The target is the histidine biosynthesis bifunctional protein HisIE, possibly a single domain of it.

Target sequence: MSSPRKLTSQDLIKWDADGLVVGVIQDSKTQQVLMVGYFSKDSLKITQDTGFVTFWSRSRKEIWVKGETSGNNFKVVDIHFDCDGDALLILVTPIGPACHTGAVTCFDGQIN

Starting antibody Fv, with each chain numbered sequentially: VH: QVQLQQPGAELVKPGASVKVSCKASGYTSNAPFIYWVKQRPGQGLEWIGRIFPVIGVVNYNQKFKGKATLTVDKSSSTAYMQLSSLTSEDSAVYYCAIRIFSDSTYYDYWGQGTSVTVSS VL: DIVMTQSQKFMSTSVGDRVSVTCKASQNIGDYLAWYQQKPGQSPKALIYSTSTRYSGVPDRFTGSGSGTDFTLTISNVQSEDLAEYFCQQQYSTLNTFGAGTKLELK

This is the structural model for those sequences.
């Protein structure tokens, strides 16, 4: 029988000093990394409850639903956490371009 | 200050439908939740469902699927709950409530309730 | 469905007393537990979320405690305005079920 503490995925998360955890957003079909953002306990709960990626915006100090204006949402497929519990991997089906620039991924820039 | 305005009463016939409004004002939040609660006379609180207006997601209590339909008109800041196929079991006070994050804390505000009476 | 049990429907108290209202969940809900107060003829008022965090404007004589399945709302130095019905609610699942309520009455 699984322990009660394993029934809440957030019990295994190592929150940083500001109460946040970083999350990597990955396309579930292509495995392309789309963007990186931060989650508070509450924004992660909203993500789990609604099935749509909801970040904590550090610059605006507020909850932010990805694509709330554009409609370019990230529909959650699955949520994983790393071995140390200090990062998330969120598998998504992206609805439209991931980046505000219109790009499929926010990681289309190159250093060189 | 936050206000949730609901009609005071609705008198309806069995088998009909009623749409209860909840007009929200006096707050700023980019991710509010609006939820609905039923209370029959002398009885406890029964959670009906929740709507997340930013993305339009609704979570229903299974007991109320097919009975209640939650919607929002963003232009008027008004939430609606439609109750269908009314019976005497649907006679109750219905509350709307909003949970918001503002000024680095959470707030939870309630309307004054709408008394729905189903009678022939 | 997660069932929330408040085993006492009524509790008698006196002004100045310390009283504890209990709530038990049918499964582990972490700390996703809220408390509400409802006075006769009024809408419910939210008191506490996340087990122990008071909403703004809630007096510090209201304290919440517990974890997992067993939760308690404690009212220290009970005032006459605290005579009301108290409901717990789990906010763990997308179905946010309430307990049946505990009515606090004056002796």
């Amino acid at each position: 029988m699984s322990s009660p503490r394993k029934l809440t995925s957030q019990d295994l998360i190592k929150w940083d000093a500001d109460g946040l955890v970083v999350g990597v957003i990955q396309d579930s079909k292509t495995q392309q990394v789309l963007m990186v953002g931060y989650f508070s306990k509450d924004s992660l709960k909203i993500t789990q409850d609604t099935g749509f990626v909801t970040f904590w915006s550090r610059s605006r100090k507020e909850i932010w639903v990805k694509g709330e204006t554009s409609g370019n949402n990230f529909k959650v497929v699955d949520i994983h956490f790393d071995c140390d519990g200090d990062a998330l991997l969120i598998l998504v089906t992206p609805i439209g371009p991931a980046c505000h620039t219109g790009a499929v991924t926010c990681f289309d820039g190159q250093i060189n | 200050q936050v206000q949730l305005q609901q009609p005071g009463a609705e008198l309806v016939k069995p088998g009909a439908s009623v749409k209860v409004s909840c007009k929200a004002s006096g707050y700023t939040s980019n991710a509010p939740f609006i939820y609905w609660v039923k209370q029959r006379p002398g009885q406890g609180l029964e959670w009906i469902g929740r709507i997340f207006p930013v993305i339009g997601v609704v979570n229903y209590n299974q007991k109320f699927k097919g009975k209640a339909t939650l919607t929002v008109d963003k232009s008027s800041s008004t939430a609606y709950m439609q109750l269908s196929s009314l019976t005497s079991e649907d006679s109750a006070v219905y509350y709307c409530a909003i949970r918001i994050f503002s000024d680095s804390t959470y707030y939870d505000y309630w309307g004054q309730g709408t008394s729905v009476t189903v009678s022939s | 469905d997660i069932v929330m049990t408040q085993s006492q429907k009524f509790m008698s108290t006196s002004v100045g007393d310390r009283v504890s209202v209990t709530c038990k969940a049918s499964q582990n809900i972490g700390d996703y537990l809220a408390w509400y107060q409802q006075k006769p003829g009024q809408s419910p008022k939210a008191l506490i979320y996340s087990t122990s965090t008071r909403y703004s404007g809630v007096p510090d004589r209201f304290t919440g405690s517990g974890s997992g399945t067993d939760f308690t709302l404690t009212i220290s130095n009970v005032q006459s305005e605290d005579l009301a019905e108290y409901f717990c609610q789990q906010q763990y699942s997308t179905l946010n079920t309430f307990g049946a309520g505990t009515k606090l009455e004056l002796k």

All structures here are computed rather than measured, as is every judgment that a change raises, lowers or preserves binding.

## Variant 1: heavy Y106->Q

Heavy Y106, in CDR-H3, hydrogen-bonds to target D42 and packs against it. Affinity annotation (Y106->Q): a predicted improvement over the starting design.

Glutamine keeps the hydrogen bond. Elsewhere, heavy F101 gains packing on target I46, and heavy N30 reaches target E68. A slimmer donor may satisfy the carboxylate while letting nearby residues settle. This variant becomes the current lead.

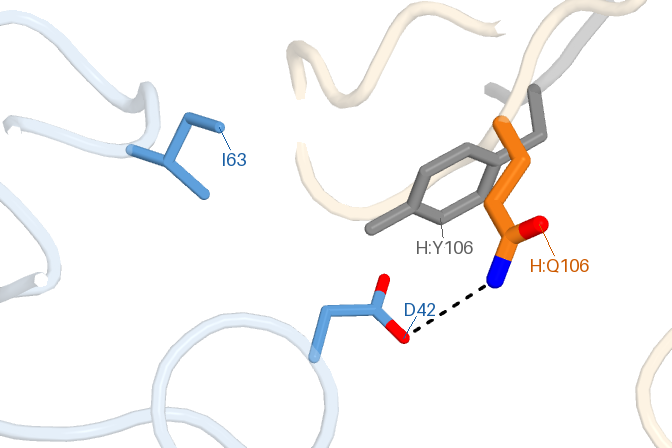
Heavy Y106->Q near target D42 and I63, with the old side chain gray, the new one orange and target residues blue. These views use one predicted model apiece and draw its polar contacts as dashes; the text goes by what most predictions agree on, which may be fewer bonds.

## Variant 2: heavy F101->Y

Heavy F101, in CDR-H3, rests against target D42, I46 and I63. In our computational screen, F101->Y is predicted to leave binding essentially unchanged.

Tyrosine preserves that packing and adds a backbone-to-backbone hydrogen bond with target I63, but the salt bridge from heavy R50 to target D49 disappears. Either aromatic ring seems to serve. The lead keeps phenylalanine.

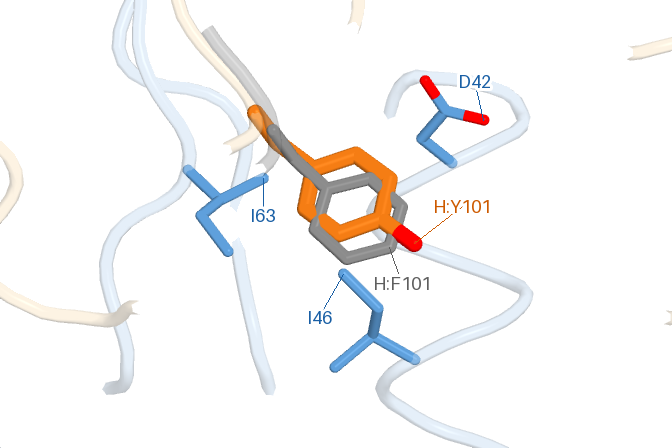
Heavy F101->Y with target D42, I46 and I63.

## Variant 3: heavy D103->N

The backbone of heavy D103, in CDR-H3, hydrogen-bonds to the backbone of target K61. For D103->N, predicted binding is on a par with the current lead.

Asparagine only grazes target W56 and K61, and heavy N30 stops packing on target E68. Neither the negative charge nor the backbone bond appears important. The substitution is not kept.

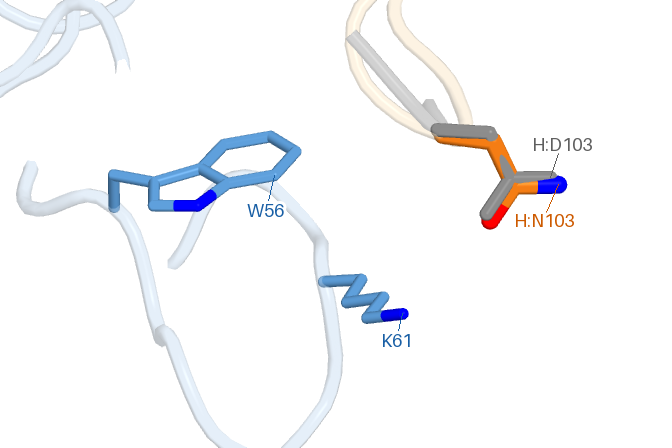
Heavy D103->N with target W56 and K61.

## Variant 4: heavy I55->F

Heavy I55, in CDR-H2, packs against target F52. Affinity annotation (I55->F): a computed improvement over the current lead.

Phenylalanine retains that contact and extends to target I46, T50 and V65. The larger ring probably covers this mostly nonpolar patch more fully. Heavy N30 shifts from target E68 toward I63, heavy A31 moves from target I63 to I46, and light Y32 gains packing on target Q10. F55 joins Q106 in the lead.

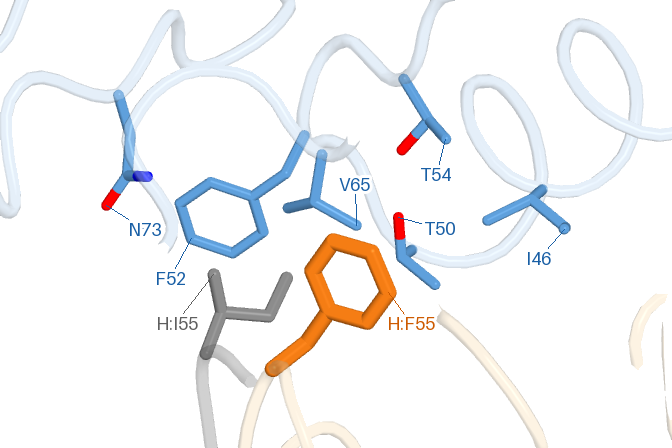
Heavy I55->F with target I46, T50, F52, T54, V65 and N73.

## Variant 5: heavy F52->L and F55->L

In CDR-H2, heavy F52 lies against target T50, while heavy F55 covers target I46, T50, F52 and V65. In our computational screen, the double leucine substitution is predicted to weaken binding sharply.

The complex cannot be modelled reliably, so new contacts are unknown. Leucine is hydrophobic but lacks the broad face of a ring, which may matter here. Either substitution, or both, could be responsible. The lead stands.

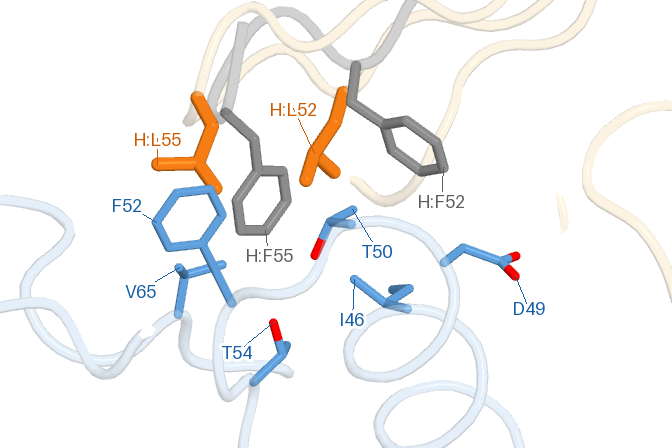
Heavy F52->L and F55->L with target I46, D49, T50, F52, T54 and V65.

## Variant 6: heavy T105->D and Q106->T

In CDR-H3, heavy T105 brushes target D42, and heavy Q106 both hydrogen-bonds to it and packs against it. Modelled binding for this pair shows a loss relative to the current lead.

Neither new residue holds a stable contact, and contacts shift in CDR-H1 and CDR-H2. Threonine may be too short to reach target D42, and aspartate may be repelled by it, but the two effects are not separated. Both substitutions are dropped.

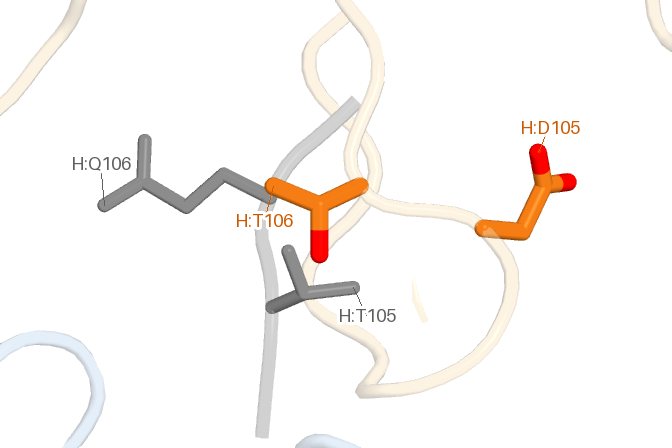
Heavy T105->D and Q106->T, with the old binder laid onto the new pose and no target residue close enough to draw.

## Variant 7: heavy D103->G and S104->R

In the current lead's CDR-H3, heavy D103 only skims target K61, and heavy S104 does the same with target W56. Affinity annotation (D103->G with S104->R): a predicted improvement.

The backbone of G103 hydrogen-bonds to target E62. R104 packs against target W56 and hydrogen-bonds to the backbone of target D18. Arginine has the length to lie along an indole and still reach a carbonyl, while glycine may let the loop bend to suit. Credit belongs to the pair, and both enter the lead.

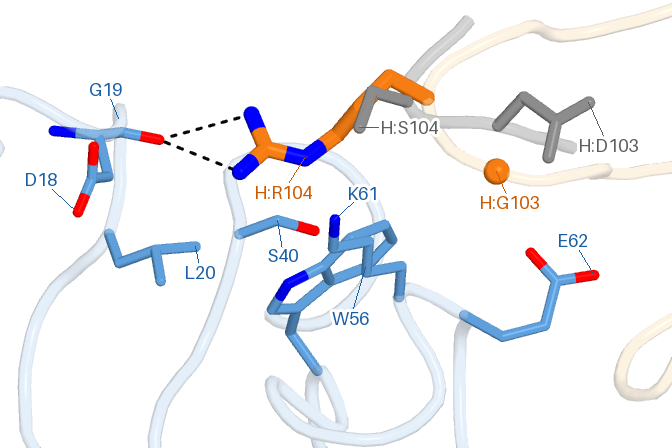
Heavy D103->G and S104->R with target D18, G19, L20, S40, W56, K61 and E62.

## Variant 8: heavy S102->K and light G30->N

Heavy S102, in CDR-H3, makes marginal contact with target E62, and light G30, in CDR-L1, has no consistent partner. In our computational screen, the pair is predicted to leave binding about where it was.

Lysine stays only loosely near target E62, while light N30 hydrogen-bonds to target S9. An exposed bond like this may gain little over bonding to water. Neither substitution is kept.

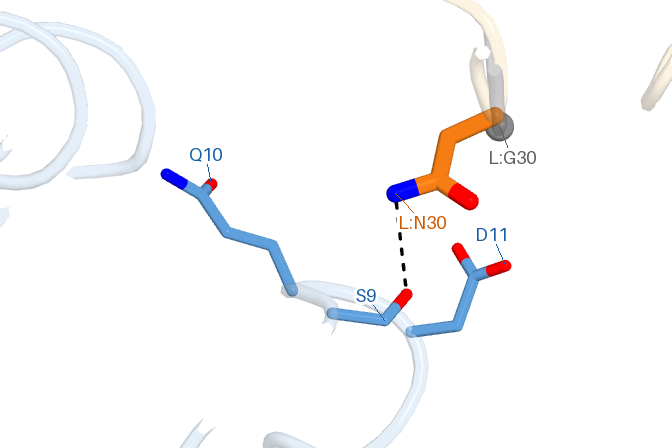
Light G30->N with target S9, Q10 and D11.

## Variant 9: heavy N30->G

Heavy N30, in CDR-H1, hydrogen-bonds to the backbone of target I63. With N30->G, computed binding is level with the current lead.

Glycine gives up the bond and has only faint contact with target V65 and E68. The bond therefore looks dispensable, consistent with the way N30 changes partners between models. The lead retains asparagine.

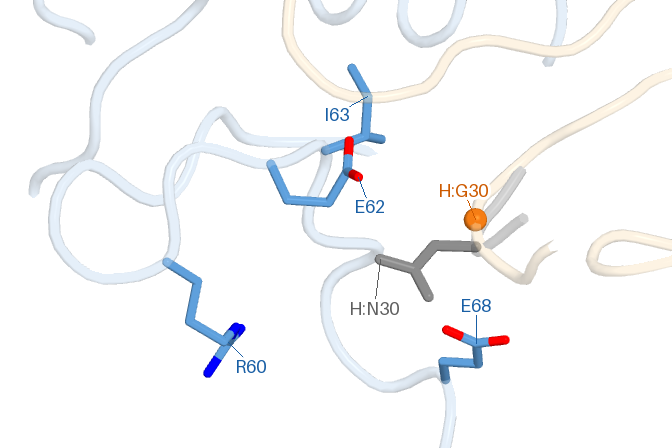
Heavy N30->G with target R60, E62, I63 and E68.

## Variant 10: heavy F101->R

The ring of heavy F101 sits against target D42, I46 and I63. Affinity annotation (F101->R): a steep predicted decline from the current lead.

No dependable binding geometry emerges. Although target D42 offers an opposite charge, the two isoleucines probably make a poor setting for a guanidinium group. Tyrosine's tolerance here also points to a need for a ring. Phenylalanine stays.

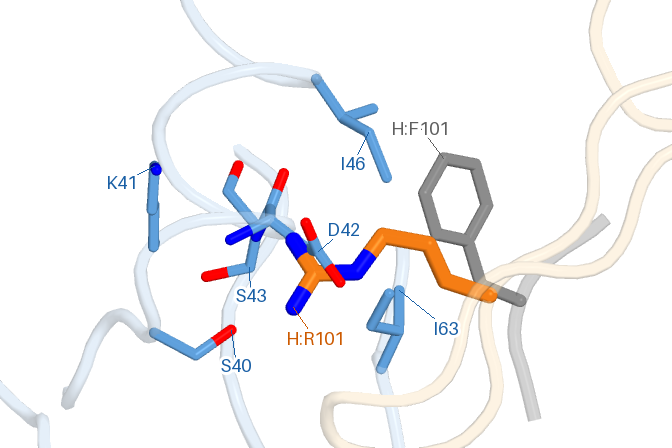
Heavy F101->R laid onto the earlier design's pose, with target S40, K41, D42, S43, I46 and I63.

## Variant 11: heavy F33->K

Heavy F33, in CDR-H1, packs against target I46 and T50. In our computational screen, F33->K is predicted to weaken binding greatly.

The antibody's placement becomes too uncertain to assign contacts. Lysine would remove a ring from the face of the target helix and probably bury a charge without a partner. It is not adopted.

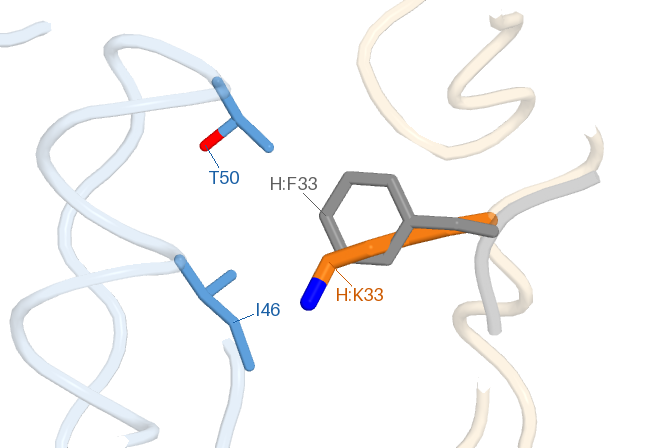
Heavy F33->K laid onto the earlier design's pose, with target I46 and T50.

## Variant 12: heavy S102->K

Heavy S102, which lightly touches target E62, is now substituted alone. The predicted result for binding is parity with the current lead.

Lysine again makes only glancing contact with target E62. Its flexible side chain may remain mostly in solvent despite the nearby acid. Serine stays.

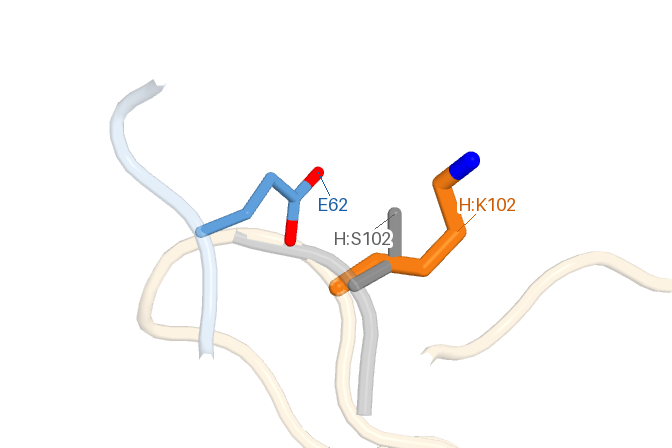
Heavy S102->K with target E62.

## Variant 13: light G30->N

Light G30, which has no lasting target contact, is also substituted alone. Affinity annotation (light G30->N): no appreciable predicted departure from the current lead.

Asparagine now packs against target D11, whereas in variant 8 it bonded to target S9. The changing partner suggests a loose position at the rim of the interface. Glycine stays.

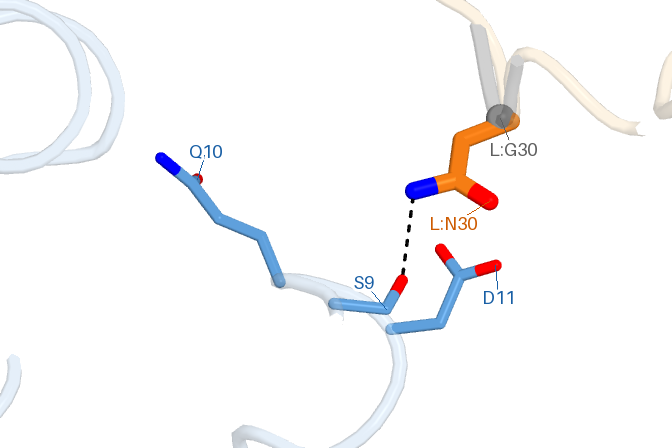
Light G30->N with target S9, Q10 and D11.

## Variant 14: heavy V54->A

Heavy V54, in CDR-H2, leans against target E68. In our computational screen, V54->A is predicted to preserve binding.

Alanine scarcely reaches target E68. Nonpolar packing against a charged loop residue probably contributes little, so trimming it costs little. The lead keeps valine.

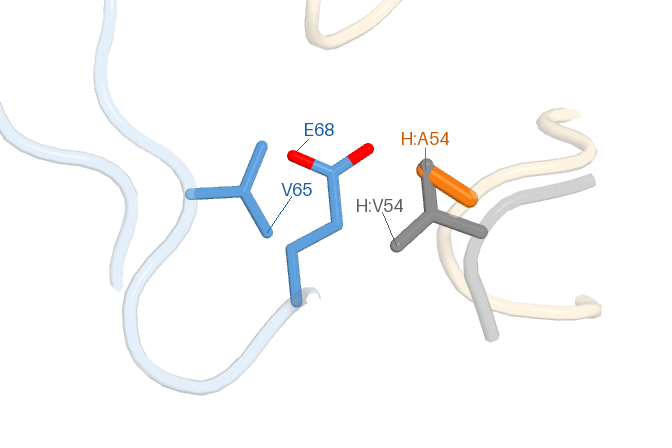
Heavy V54->A with target V65 and E68.

## Variant 15: heavy N30->G and S102->K

This variant combines substitutions at heavy N30, bonded to the target I63 backbone, and heavy S102, at the fringe of target E62. Modelled binding comes out about equal to the current lead.

G30 again just skirts target V65 and E68, but K102 now forms a salt bridge with target E62. Since N30->G alone also makes no clear difference, the bridge seems to add little, perhaps because both charges are already well solvated. The lead is unchanged.

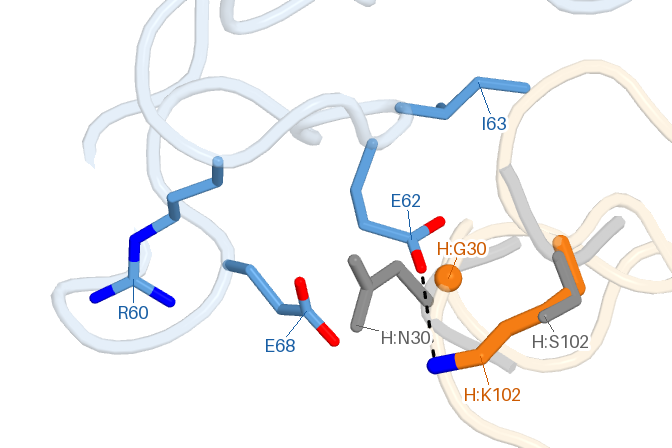
Heavy N30->G and S102->K with target R60, E62, I63 and E68.

## Variant 16: heavy F52->W

Heavy F52 packs against target T50 and V65 in the current lead. Affinity annotation (F52->W): predicted to be about the same.

Tryptophan keeps target T50 and trades V65 for I46. The site apparently accepts a larger aromatic, which exchanges contacts without a net benefit. Phenylalanine stays.

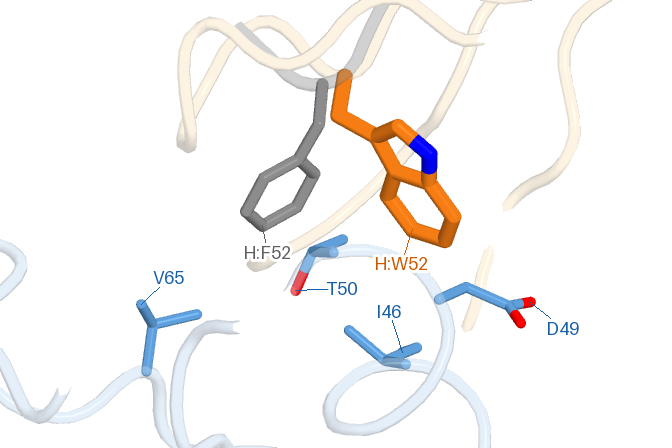
Heavy F52->W with target I46, D49, T50 and V65.

## Variant 17: heavy V57->P and S102->D

Heavy V57, in CDR-H2, rests on target T50 and F52, while heavy S102 grazes target E62. In our computational screen, the pair is predicted to weaken binding severely.

The modelling yields no trustworthy arrangement. Proline could distort the loop carrying heavy F52 and F55, and aspartate could repel target E62. Neither is tested alone, so the cause remains open. Both are dropped.

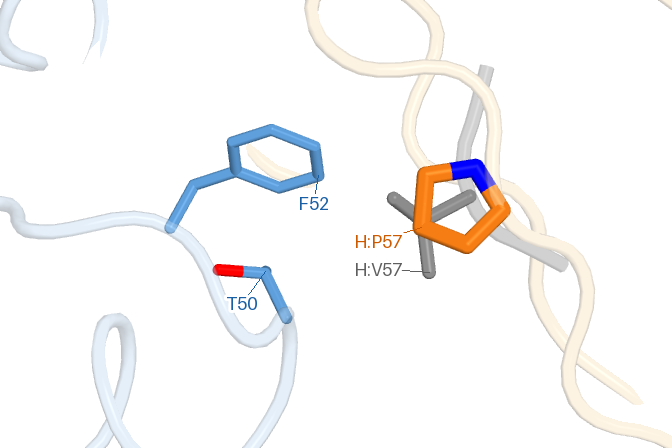
Heavy V57->P laid onto the earlier design's pose, with target T50 and F52.

## Variant 18: heavy F101->S

This substitution replaces the heavy F101 ring that contacts target D42, I46 and I63. Predicted binding shows a large loss relative to the current lead.

The antibody shifts on the target. Serine hydrogen-bonds to target D42 and touches W56 and I63, but no longer packs on I46. Heavy G103 loses its bond to target E62, heavy R104 comes off target W56, and heavy N30 swaps target I63 for E62. Together with the tyrosine and arginine results, this suggests that an aromatic ring here anchors CDR-H3. The lead stands.

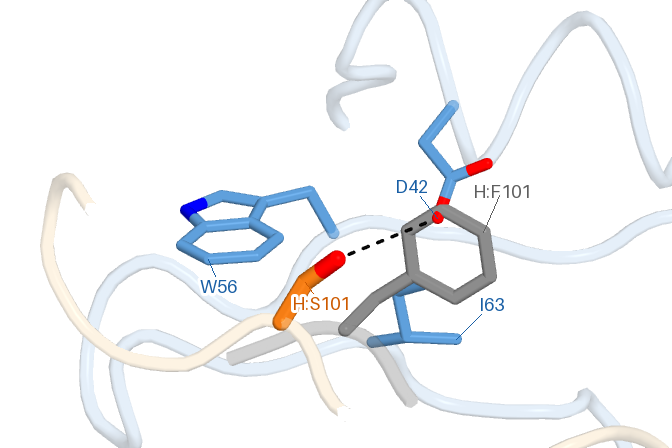
Heavy F101->S, with the old binder laid onto the new pose and target D42, W56 and I63 drawn.

## The resulting design

The best design overall is variant 7, carrying heavy I55->F, D103->G, S104->R and Y106->Q. It is predicted to bind far better than the starting design, and its interface is modelled with confidence.

Final sequence: VH: QVQLQQPGAELVKPGASVKVSCKASGYTSNAPFIYWVKQRPGQGLEWIGRIFPVFGVVNYNQKFKGKATLTVDKSSSTAYMQLSSLTSEDSAVYYCAIRIFSGRTQYDYWGQGTSVTVSS VL: DIVMTQSQKFMSTSVGDRVSVTCKASQNIGDYLAWYQQKPGQSPKALIYSTSTRYSGVPDRFTGSGSGTDFTLTISNVQSEDLAEYFCQQQYSTLNTFGAGTKLELK

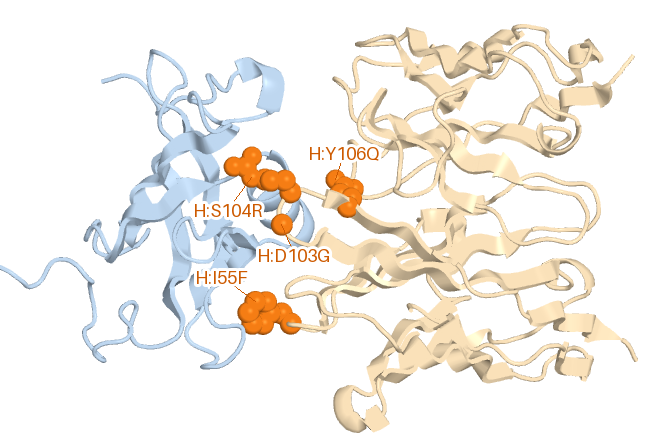
The whole final complex, with the target pale blue, the binder pale orange and side chains that differ from the start as orange spheres.

## What the target wants

The predictions favor aromatic coverage of the surface formed by target I46, T50, F52, I63 and V65. Heavy 101 suits phenylalanine or tyrosine, heavy 52 phenylalanine or tryptophan, and heavy 33 and 55 phenylalanine. In the final model, heavy F55 lies against target F52, V65, G67 and N73, with heavy V57 packed nearby.

Around that core, they favor glutamine at heavy 106 to reach target D42, and the pairing of heavy G103 and R104 to engage target E62, W56 and the D18 backbone. The model also retains salt bridges from heavy R50 to target D49 and light D31 to target K41, along with light Y32, Q91 and Y92 around target K45, although these positions were never varied.

Heavy N30->G, V54->A and S102->K and light G30->N make little predicted difference, even when they add a polar contact. The predictions argue against replacing the core rings with charged or small polar side chains. They also disfavor three heavy-chain pairs whose individual effects are unresolved: F52->L with F55->L, T105->D with Q106->T, and V57->P with S102->D.